# Editing an antibody against the DjlA N-terminal domain

The starting design is an antibody Fv set against a mostly helical surface of a co-chaperone DjlA N-terminal domain-containing protein from Gammaproteobacteria. All structures and outcomes here are a model's predictions, and none has been measured.

Target sequence: MRLEMLDKHLAEKIKVVSEEKRRSAVRVACELAVQICPVDLHVVDESLRQLLSGYKLSIEQVSKLERLAAQLDEEYFNLHDSQNEERELNPQALHLFSQARAVSALAFAGRDDSIESATEAIYEAASAIDDGQVLNAVFSVLSEI

Starting design: VH: QVQLQESGPGLVAPSQSLSITCTVSGFDVAEYTINWVRQPPGKGLEWLGMILVTGFTLYNSALKSRLSISKDNSKSQVFLKMNSLHTDDTARYYCARDENSNPAYWGQGTTVTVSS VL: DIVLTQSPASLSASVGETVTITCRASGNLKGNLAWYQQKQGKSPQLLVYYATKLADGVPSRFSGSGSGTQYSLKINSLQPDDFGSYYCQHGVYPSTFGGGTKLEIK

Predicted complex (target, then binder):
Amino acid sequence: MRLEMLDKHLAEKIKVVSEEKRRSAVRVACELAVQICPVDLHVVDESLRQLLSGYKLSIEQVSKLERLAAQLDEEYFNLHDSQNEERELNPQALHLFSQARAVSALAFAGRDDSIESATEAIYEAASAIDDGQVLNAVFSVLSEI
Amino acid sequence: QVQLQESGPGLVAPSQSLSITCTVSGFDVAEYTINWVRQPPGKGLEWLGMILVTGFTLYNSALKSRLSISKDNSKSQVFLKMNSLHTDDTARYYCARDENSNPAYWGQGTTVTVSS
Amino acid sequence: DIVLTQSPASLSASVGETVTITCRASGNLKGNLAWYQQKQGKSPQLLVYYATKLADGVPSRFSGSGSGTQYSLKINSLQPDDFGSYYCQHGVYPSTFGGGTKLEIK
């Protein structure tokens, strides 16, 4: 489970909390990732709104999010690898990476309610920001009585 | 028509607490992030915090220990509370609805003066 | 926390001129930068979001640009209604505003 690589304690906690708390943690992670790393596309805004309202995403919406994340990842790799031979952090490439992670988080969250999808959504959301804000927000939600 | 209106105490003594209510209309407060921003007289804008759709709150780092944001969706209201007031907390206080991750629809603001 | 440094702090210009206001960030904003206009005694109004997108109803003579840590607001063909204060703000939380730029008509 990739989330263990970021925070082993949190990864164990997500497995044992109620479905309701797990769902709340996924929602706050996705909301925060999109808030900070916005993607100005209707499918992203609509998918987040549906997720936050408790509606399931259709298989078609999830597939569209997955394709969008893959396109953003491809642009990131092309830009990151091409000019500098690496080492230098390209601000545009970092932006693409963060957007791809936020979209991927929505795709995992929309796929199903399994523990596996929840942990992947949180992992992707946390990777979008990379300053611990998502992990702290998730921990806070999971620790509420 | 999207509207936000702040209501606060006007004058408050130092060391007391501030409570401001943001009453909204023309939209469902449960579906939008609401920000709080203040502006001291003759000075710039200062972000105080926000409450996300999920109910999660984020705060200005310097003020976090004194701030609390909450909401009551059934009353279409968002609340700002600030403890241990100083005269430096004298400002116009705004609530604003988020759009595209930014405060977009603002109330007219309410002036709070912290003075003996 | 990311600090936004706005320049200039004040600016005088004539109607019809083009002006540019800059906002520098102490860290990468990933394009999450907005611009606001505030006229005397009024609430702030959103002009630009996501660094380059115009908010609804904002005239096309306003434009935003920039990426990473460097951002600008440009006003073409300055009109009498454009003077007031301008603020940048980032959405990489906790959020902060720039110190403001007062735009005055000559």
């Amino acid at each position: 489970m990739r989330l263990e690589m970021l925070d082993k304690h949190l990864a164990e906690k997500i497995k044992v909390v109620s479905e309701e708390k797990r769902r709340s943690a996924v929602r706050v992670a996705c909301e925060l990732a999109v808030q900070i790393c916005p993607v100005d596309l209707h499918v992203v805004d609509e998918s987040l709104r549906q997720l936050l309202s408790g509606y399931k995403l259709s298989i078609e919406q999830v597939s569209k999010l997955e394709r969008l994340a893959a396109q953003l990842d491809e642009e990131y790799f092309n830009l990151h690898d091409s000019q500098n031979e690496e080492r230098e952090l390209n601000p545009q490439a970092l932006h693409l990476f963060s957007q791809a992670r936020a979209v991927s988080a929505l795709a995992f969250a929309g796929r199903d309610d399994s523990i596996e999808s929840a942990t992947e959504a949180i992992y992707e959301a946390a990777s979008a920001i990379d300053d611990g804000q998502v992990l702290n927000a998730v921990f806070s939600v999971l620790s509420e009585i | 028509q999207v509207q936000l209106q702040e209501s606060g105490p006007g004058l408050v003594a130092p060391s007391q607490s501030l409570s401001i209510t943001c009453t909204v209309s023309g939209f469902d407060v449960a579906e939008y992030t609401i920000n709080w921003v203040r502006q001291p007289p003759g000075k710039g804008l200062e972000w105080l915090g926000m409450i996300l759709v999920t109910g999660f709150t984020l705060y200005n780092s310097a003020l976090k220990s004194r701030l609390s944001i909450s909401k009551d969706n059934s009353k279409s209201q968002v609340f700002l509370k600030m403890n241990s007031l100083h005269t430096d907390d004298t400002a116009r206080y705004y609530c604003a609805r988020d759009e595209n991750s930014n405060p977009a629809y603002w109330g007219q603001g309410t002036t709070v003066t912290v003075s003996s | 926390d990311i600090v936004l440094t706005q320049s200039p702090a004040s600016l005088s210009a004539s109607v019809g001129e083009t002006v540019t206001i800059t906002c520098r960030a102490s860290g990468n904003l990933k394009g999450n930068l907005a611009w606001y206009q505030q006229k005397q005694g009024k609430s702030p109004q959103l002009l630009v979001y996501y660094a380059t997108k115009l908010a609804d109803g904002v005239p096309s003579r306003f434009s935003g640009s920039g990426s990473g840590t460097q951002y600008s607001l440009k006003i073409n063909s300055l009109q009498p209604d454009d003077f007031g204060s301008y603020y940048c703000q980032h959405g990489v939380y906790p959020s902060t505003f720039g110190g403001g730029t007062k735009l005055e008509i000559k």

HC and LC mark the antibody's heavy and light chains, each numbered sequentially rather than by an antibody scheme. CDR-H2 lies along the helix carrying target R27, V28 and E31, while CDR-H3 and CDR-L3 meet at target Q35. LC K30 reaches target H95, and LC K53 forms a salt bridge with target D40 in a loop. Each variant is made from, and compared with, the best design so far, called the parent.

1. What does HC D98N do in CDR-H3? The modelled interaction gets much weaker. The parent's aspartate hydrogen-bonds to target Q35, and the variant has no reliable pose. Asparagine is similar in size but trades a charged, hydrogen-bond-accepting oxygen for a donor, which may suit this spot poorly.

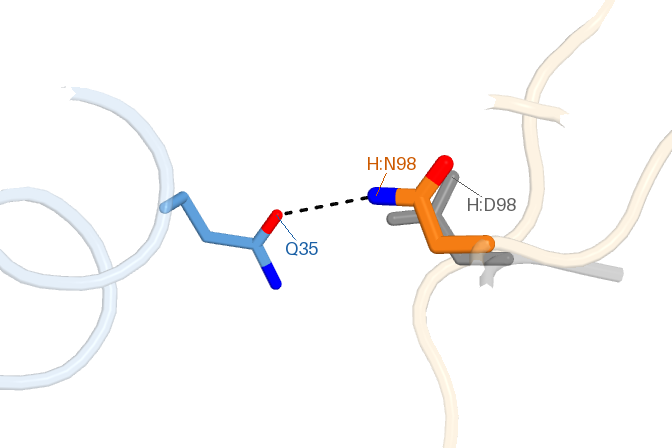
HC D98N beside target Q35, with the old side chain gray, the new one orange and the target blue. These views use one predicted model apiece and draw its polar contacts as dashes; the text counts only contacts that most of the models share.

2. How do LC K53D and LC G91P fare together? This variant is expected to be a far weaker binder, and the model cannot place it with confidence. Aspartate puts a negative charge where lysine paired with target D40, while proline restricts the CDR-L3 backbone near target Q35 and I36. Either could be responsible.

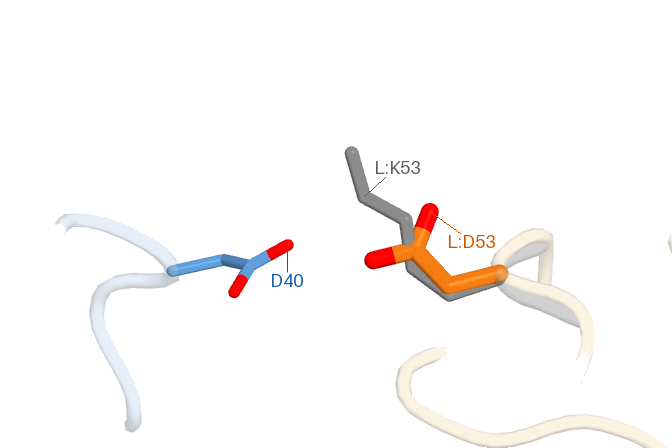
LC K53D near target D40, with the variant laid onto the parent's pose.

3. What about LC G91I on its own? Predicted binding drops sharply. Like glycine, isoleucine only grazes target Q35 and I36, but the contacts around it shift. LC Y50 gains target H95, while HC M50 and LC N32 lose contacts with target Q35, and LC K30 loses its bond to the target A128 backbone. The branched side chain may nudge the binder out of position.

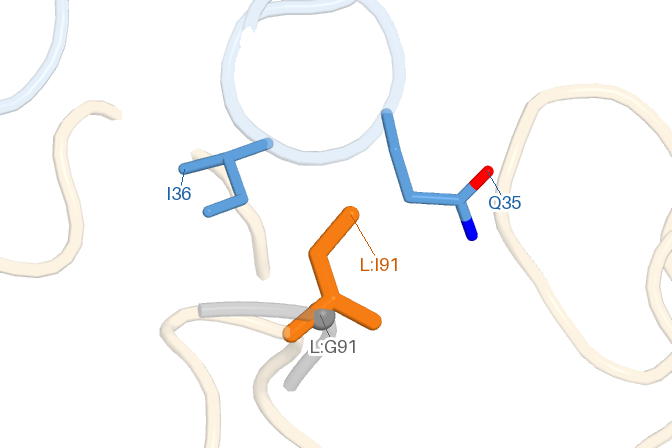
LC G91I beside target Q35 and I36.

4. Does HC T33V, in CDR-H1, make a difference? The modelled interaction gets stronger, and this variant becomes the parent. Valine keeps threonine's shape, with a methyl in place of the hydroxyl. Both merely brush target E31 and Q35, so the contacts do not explain the gain.

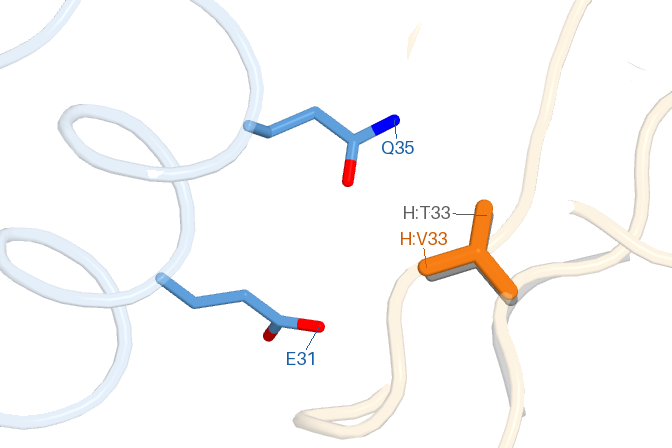
HC T33V near target E31 and Q35.

5. What happens with LC K30F, in CDR-L1? A much weaker binder is predicted, with no dependable pose. The parent's lysine rests against target H95 and S98 and hydrogen-bonds to both, as well as to the target A128 backbone. A phenyl ring cannot make side-chain hydrogen bonds, which may be the cost in this setting.

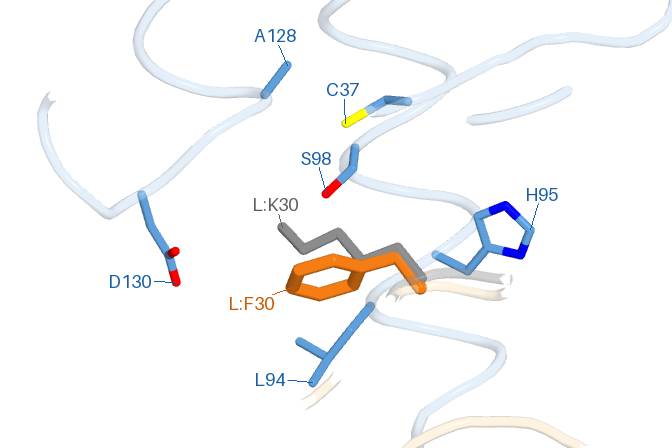
LC K30F among target C37, L94, H95, S98, A128 and D130, with the variant laid onto the parent's pose.

6. And if LC K30F comes with HC S101Y and LC K53R? The trio is expected to be a stronger binder, and all three edits are carried forward. Where serine contacted only target Q35, HC Y101 lies across target V34, Q35 and P38 and hydrogen-bonds to target D45. LC F30 settles against target P91, Q92 and H95, and LC R53 keeps the salt bridge to target D40.

Elsewhere, HC F56 and L58 pick up target L32, while HC D98 loses its bond to target Q35. No single edit can take the credit, but the value of LC F30 evidently depends on its company.

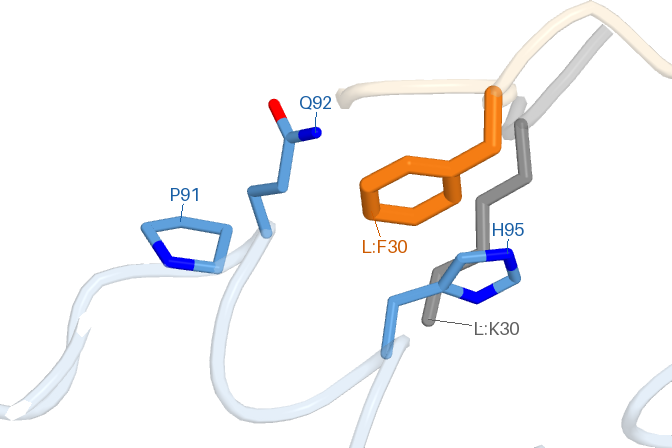
LC K30F against target P91, Q92 and H95, with the old binder laid onto the new pose.

7. What is the effect of LC Y93G, in CDR-L3? The modelled interaction becomes far weaker, and no convincing pose emerges. Tyrosine covers target I36 in the parent. Glycine removes that hydrophobic contact and probably loosens the loop too.

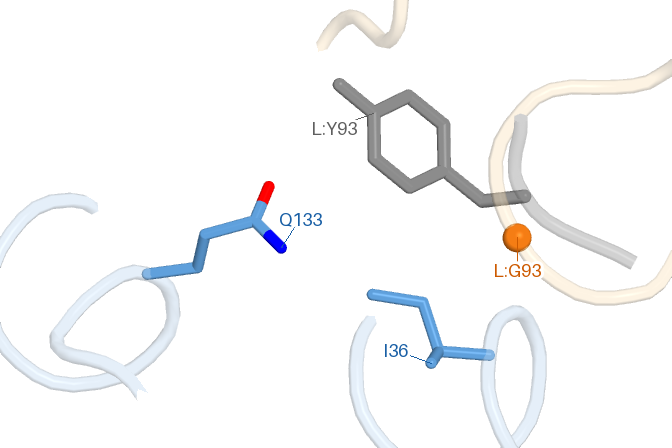
LC Y93G near target I36 and Q133, with the variant laid onto the parent's pose.

8. Where do HC Y101L and LC F30Q lead? They give a much weaker predicted binder. Leucine retains target P38 but loses target V34, Q35 and the hydrogen bond to target D45. Glutamine retains target H95 but loses target P91 and Q92. Both rings seem to cover more surface than their replacements, though their separate contributions are unknown.

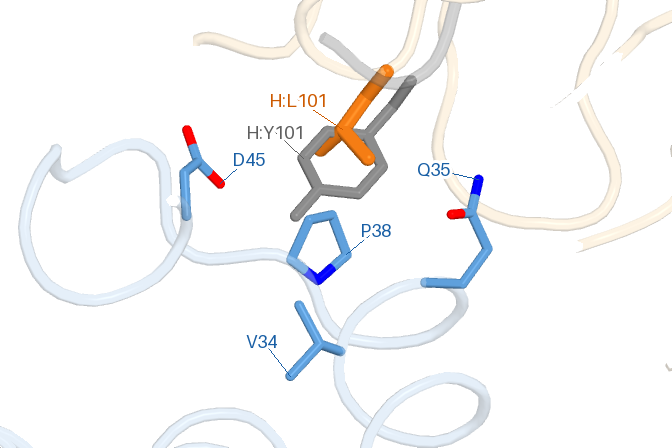
HC Y101L with target V34, Q35, P38 and D45.

9. How does LC G91L turn out? Predicted binding is about the same, so the parent stays. Glycine scarcely reaches target Q35, and leucine makes no consistent target contact. This position can therefore take some bulk. The contrast with isoleucine could reflect side-chain shape or the different parent.

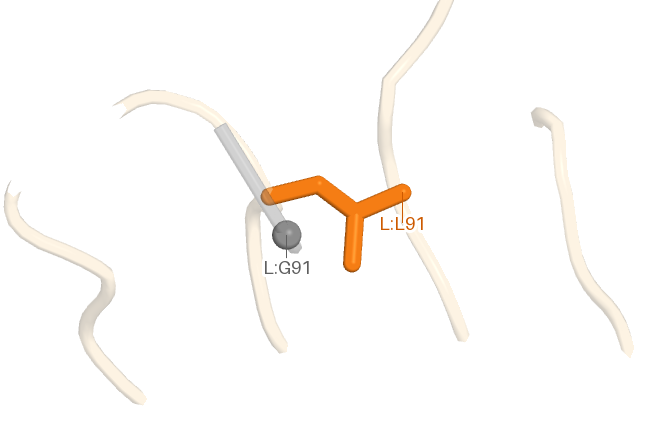
LC G91L, with no target residue close enough to be drawn.

10. What comes of pairing HC F56A with LC Y93G? The modelled interaction weakens greatly, leaving no trustworthy pose. Alanine removes a ring that sits on the hydrophobic patch of target V28, L32 and A137, and glycine again removes the cover over target I36. Since LC Y93G is already very damaging alone, the cost of HC F56A cannot be judged.

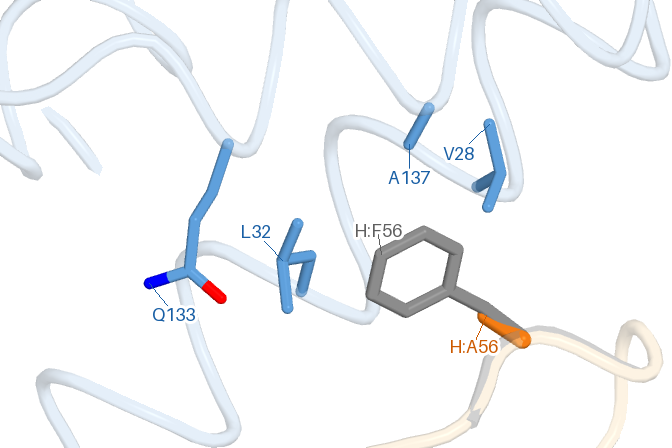
HC F56A near target V28, L32, Q133 and A137, with the variant laid onto the parent's pose.

11. What does HC V53Y bring to CDR-H2? The variant is expected to be a far weaker binder, and its placement is uncertain. Valine fits against target E31 and L52 while its backbone hydrogen-bonds to that glutamate. Tyrosine may be too large to preserve this close approach.

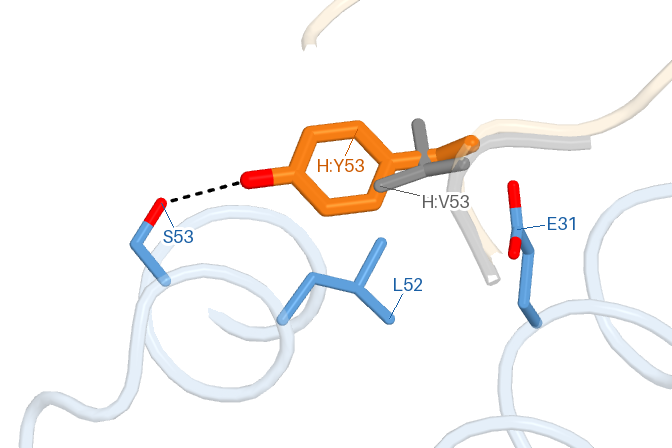
HC V53Y beside target E31, L52 and S53.

12. And HC T54V, next door? The modelled interaction is essentially unchanged, and the edit is not kept. Valine gives up threonine's side-chain contacts with target E31, including a hydrogen bond, but keeps the backbone bond and still rests on target R27 and V28. The hydroxyl appears dispensable.

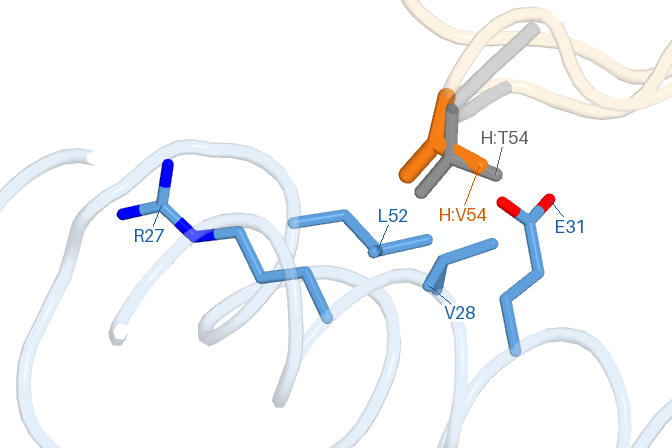
HC T54V with target R27, V28, E31 and L52.

13. How do HC D98Q and LC A55Q perform as a pair? Predicted binding gets stronger, and both edits join the parent. Aspartate has no steady target contact in this background, whereas the longer glutamine restores a hydrogen bond to target Q35. LC position 55 stays clear of the target before and after. The restored bond is a plausible explanation, but neither edit is tested alone.

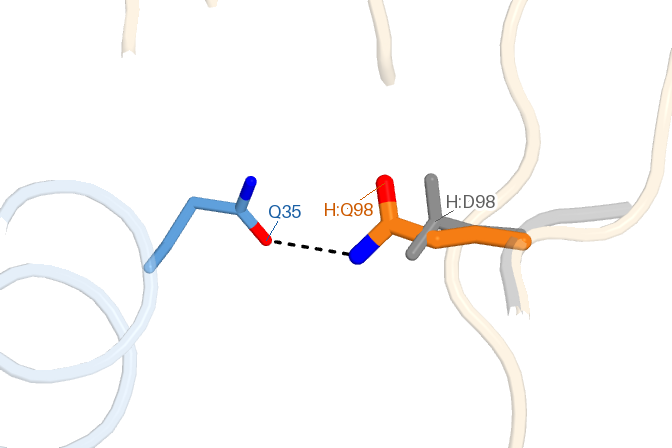
HC D98Q beside target Q35.

14. What follows from HC V53N with LC N32T? The modelled interaction gets much weaker. Asparagine keeps valine's contacts with target E31 and L52, though a polar amide is a less natural partner for leucine. Threonine sits more firmly on target P38 than LC N32 did. Meanwhile, HC Y101 swaps its bond to target D45 for one to the target V34 backbone, and LC F30 leaves target P91 and Q92 for P38. Either edit could drive this rearrangement.

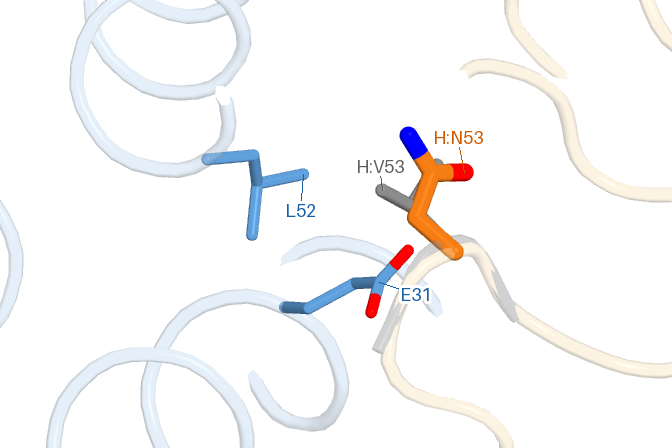
HC V53N beside target E31 and L52.

15. What about HC V53L, HC T54L and LC G91S together? The result is expected to be a far weaker binder. Both leucines keep the backbone bonds to target E31, and HC L54 adds target L52 while losing threonine's side-chain bond. Serine, like glycine, only skims target Q35, and LC V92 loses target P38. Crowding in CDR-H2 is possible, but the contacts single out no cause.

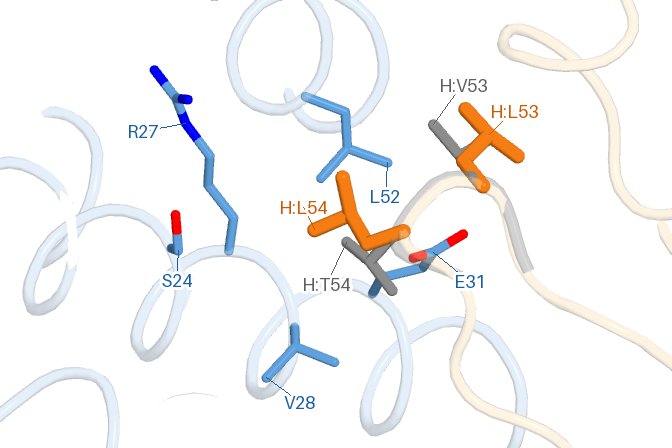
HC T54L and HC V53L with target S24, R27, V28, E31 and L52.

The best design overall is variant 13, which carries HC T33V, D98Q and S101Y with LC K30F, K53R and A55Q. It has a confidently modelled interface and is expected to be a much stronger binder than the start.

Final design: VH: QVQLQESGPGLVAPSQSLSITCTVSGFDVAEYVINWVRQPPGKGLEWLGMILVTGFTLYNSALKSRLSISKDNSKSQVFLKMNSLHTDDTARYYCARQENYNPAYWGQGTTVTVSS VL: DIVLTQSPASLSASVGETVTITCRASGNLFGNLAWYQQKQGKSPQLLVYYATRLQDGVPSRFSGSGSGTQYSLKINSLQPDDFGSYYCQHGVYPSTFGGGTKLEIK

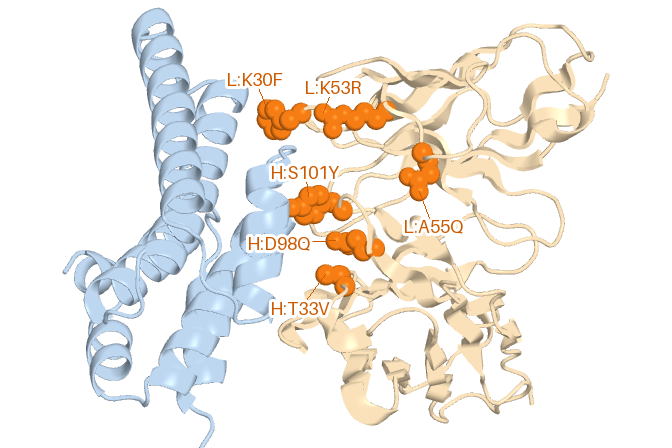
The final complex, with the target pale blue, the binder pale orange and the side chains that differ from the start as orange spheres.

For this target, the predictions favor a binder centered on the helix around target E31 and Q35. CDR-H2 bonds to target E31 through its backbone, with compact side chains: valine at HC 53 and threonine or valine at HC 54. HC F56 and L58 supply hydrophobic cover near target L32. Valine is preferred to threonine at HC 33, and the best design reaches target Q35 with glutamine at HC 98.

Around that core, the favored combination places tyrosine at HC 101 to span target V34 to P38 and reach D45, tyrosine at LC 93 over target I36, and a positive charge at LC 53 facing target D40. Phenylalanine at LC 30 is favored only alongside its companion edits. The predictions argue against stripping the ring from LC 93, putting tyrosine at HC 53 and, at least in the starting background, using asparagine at HC 98 or isoleucine at LC 91.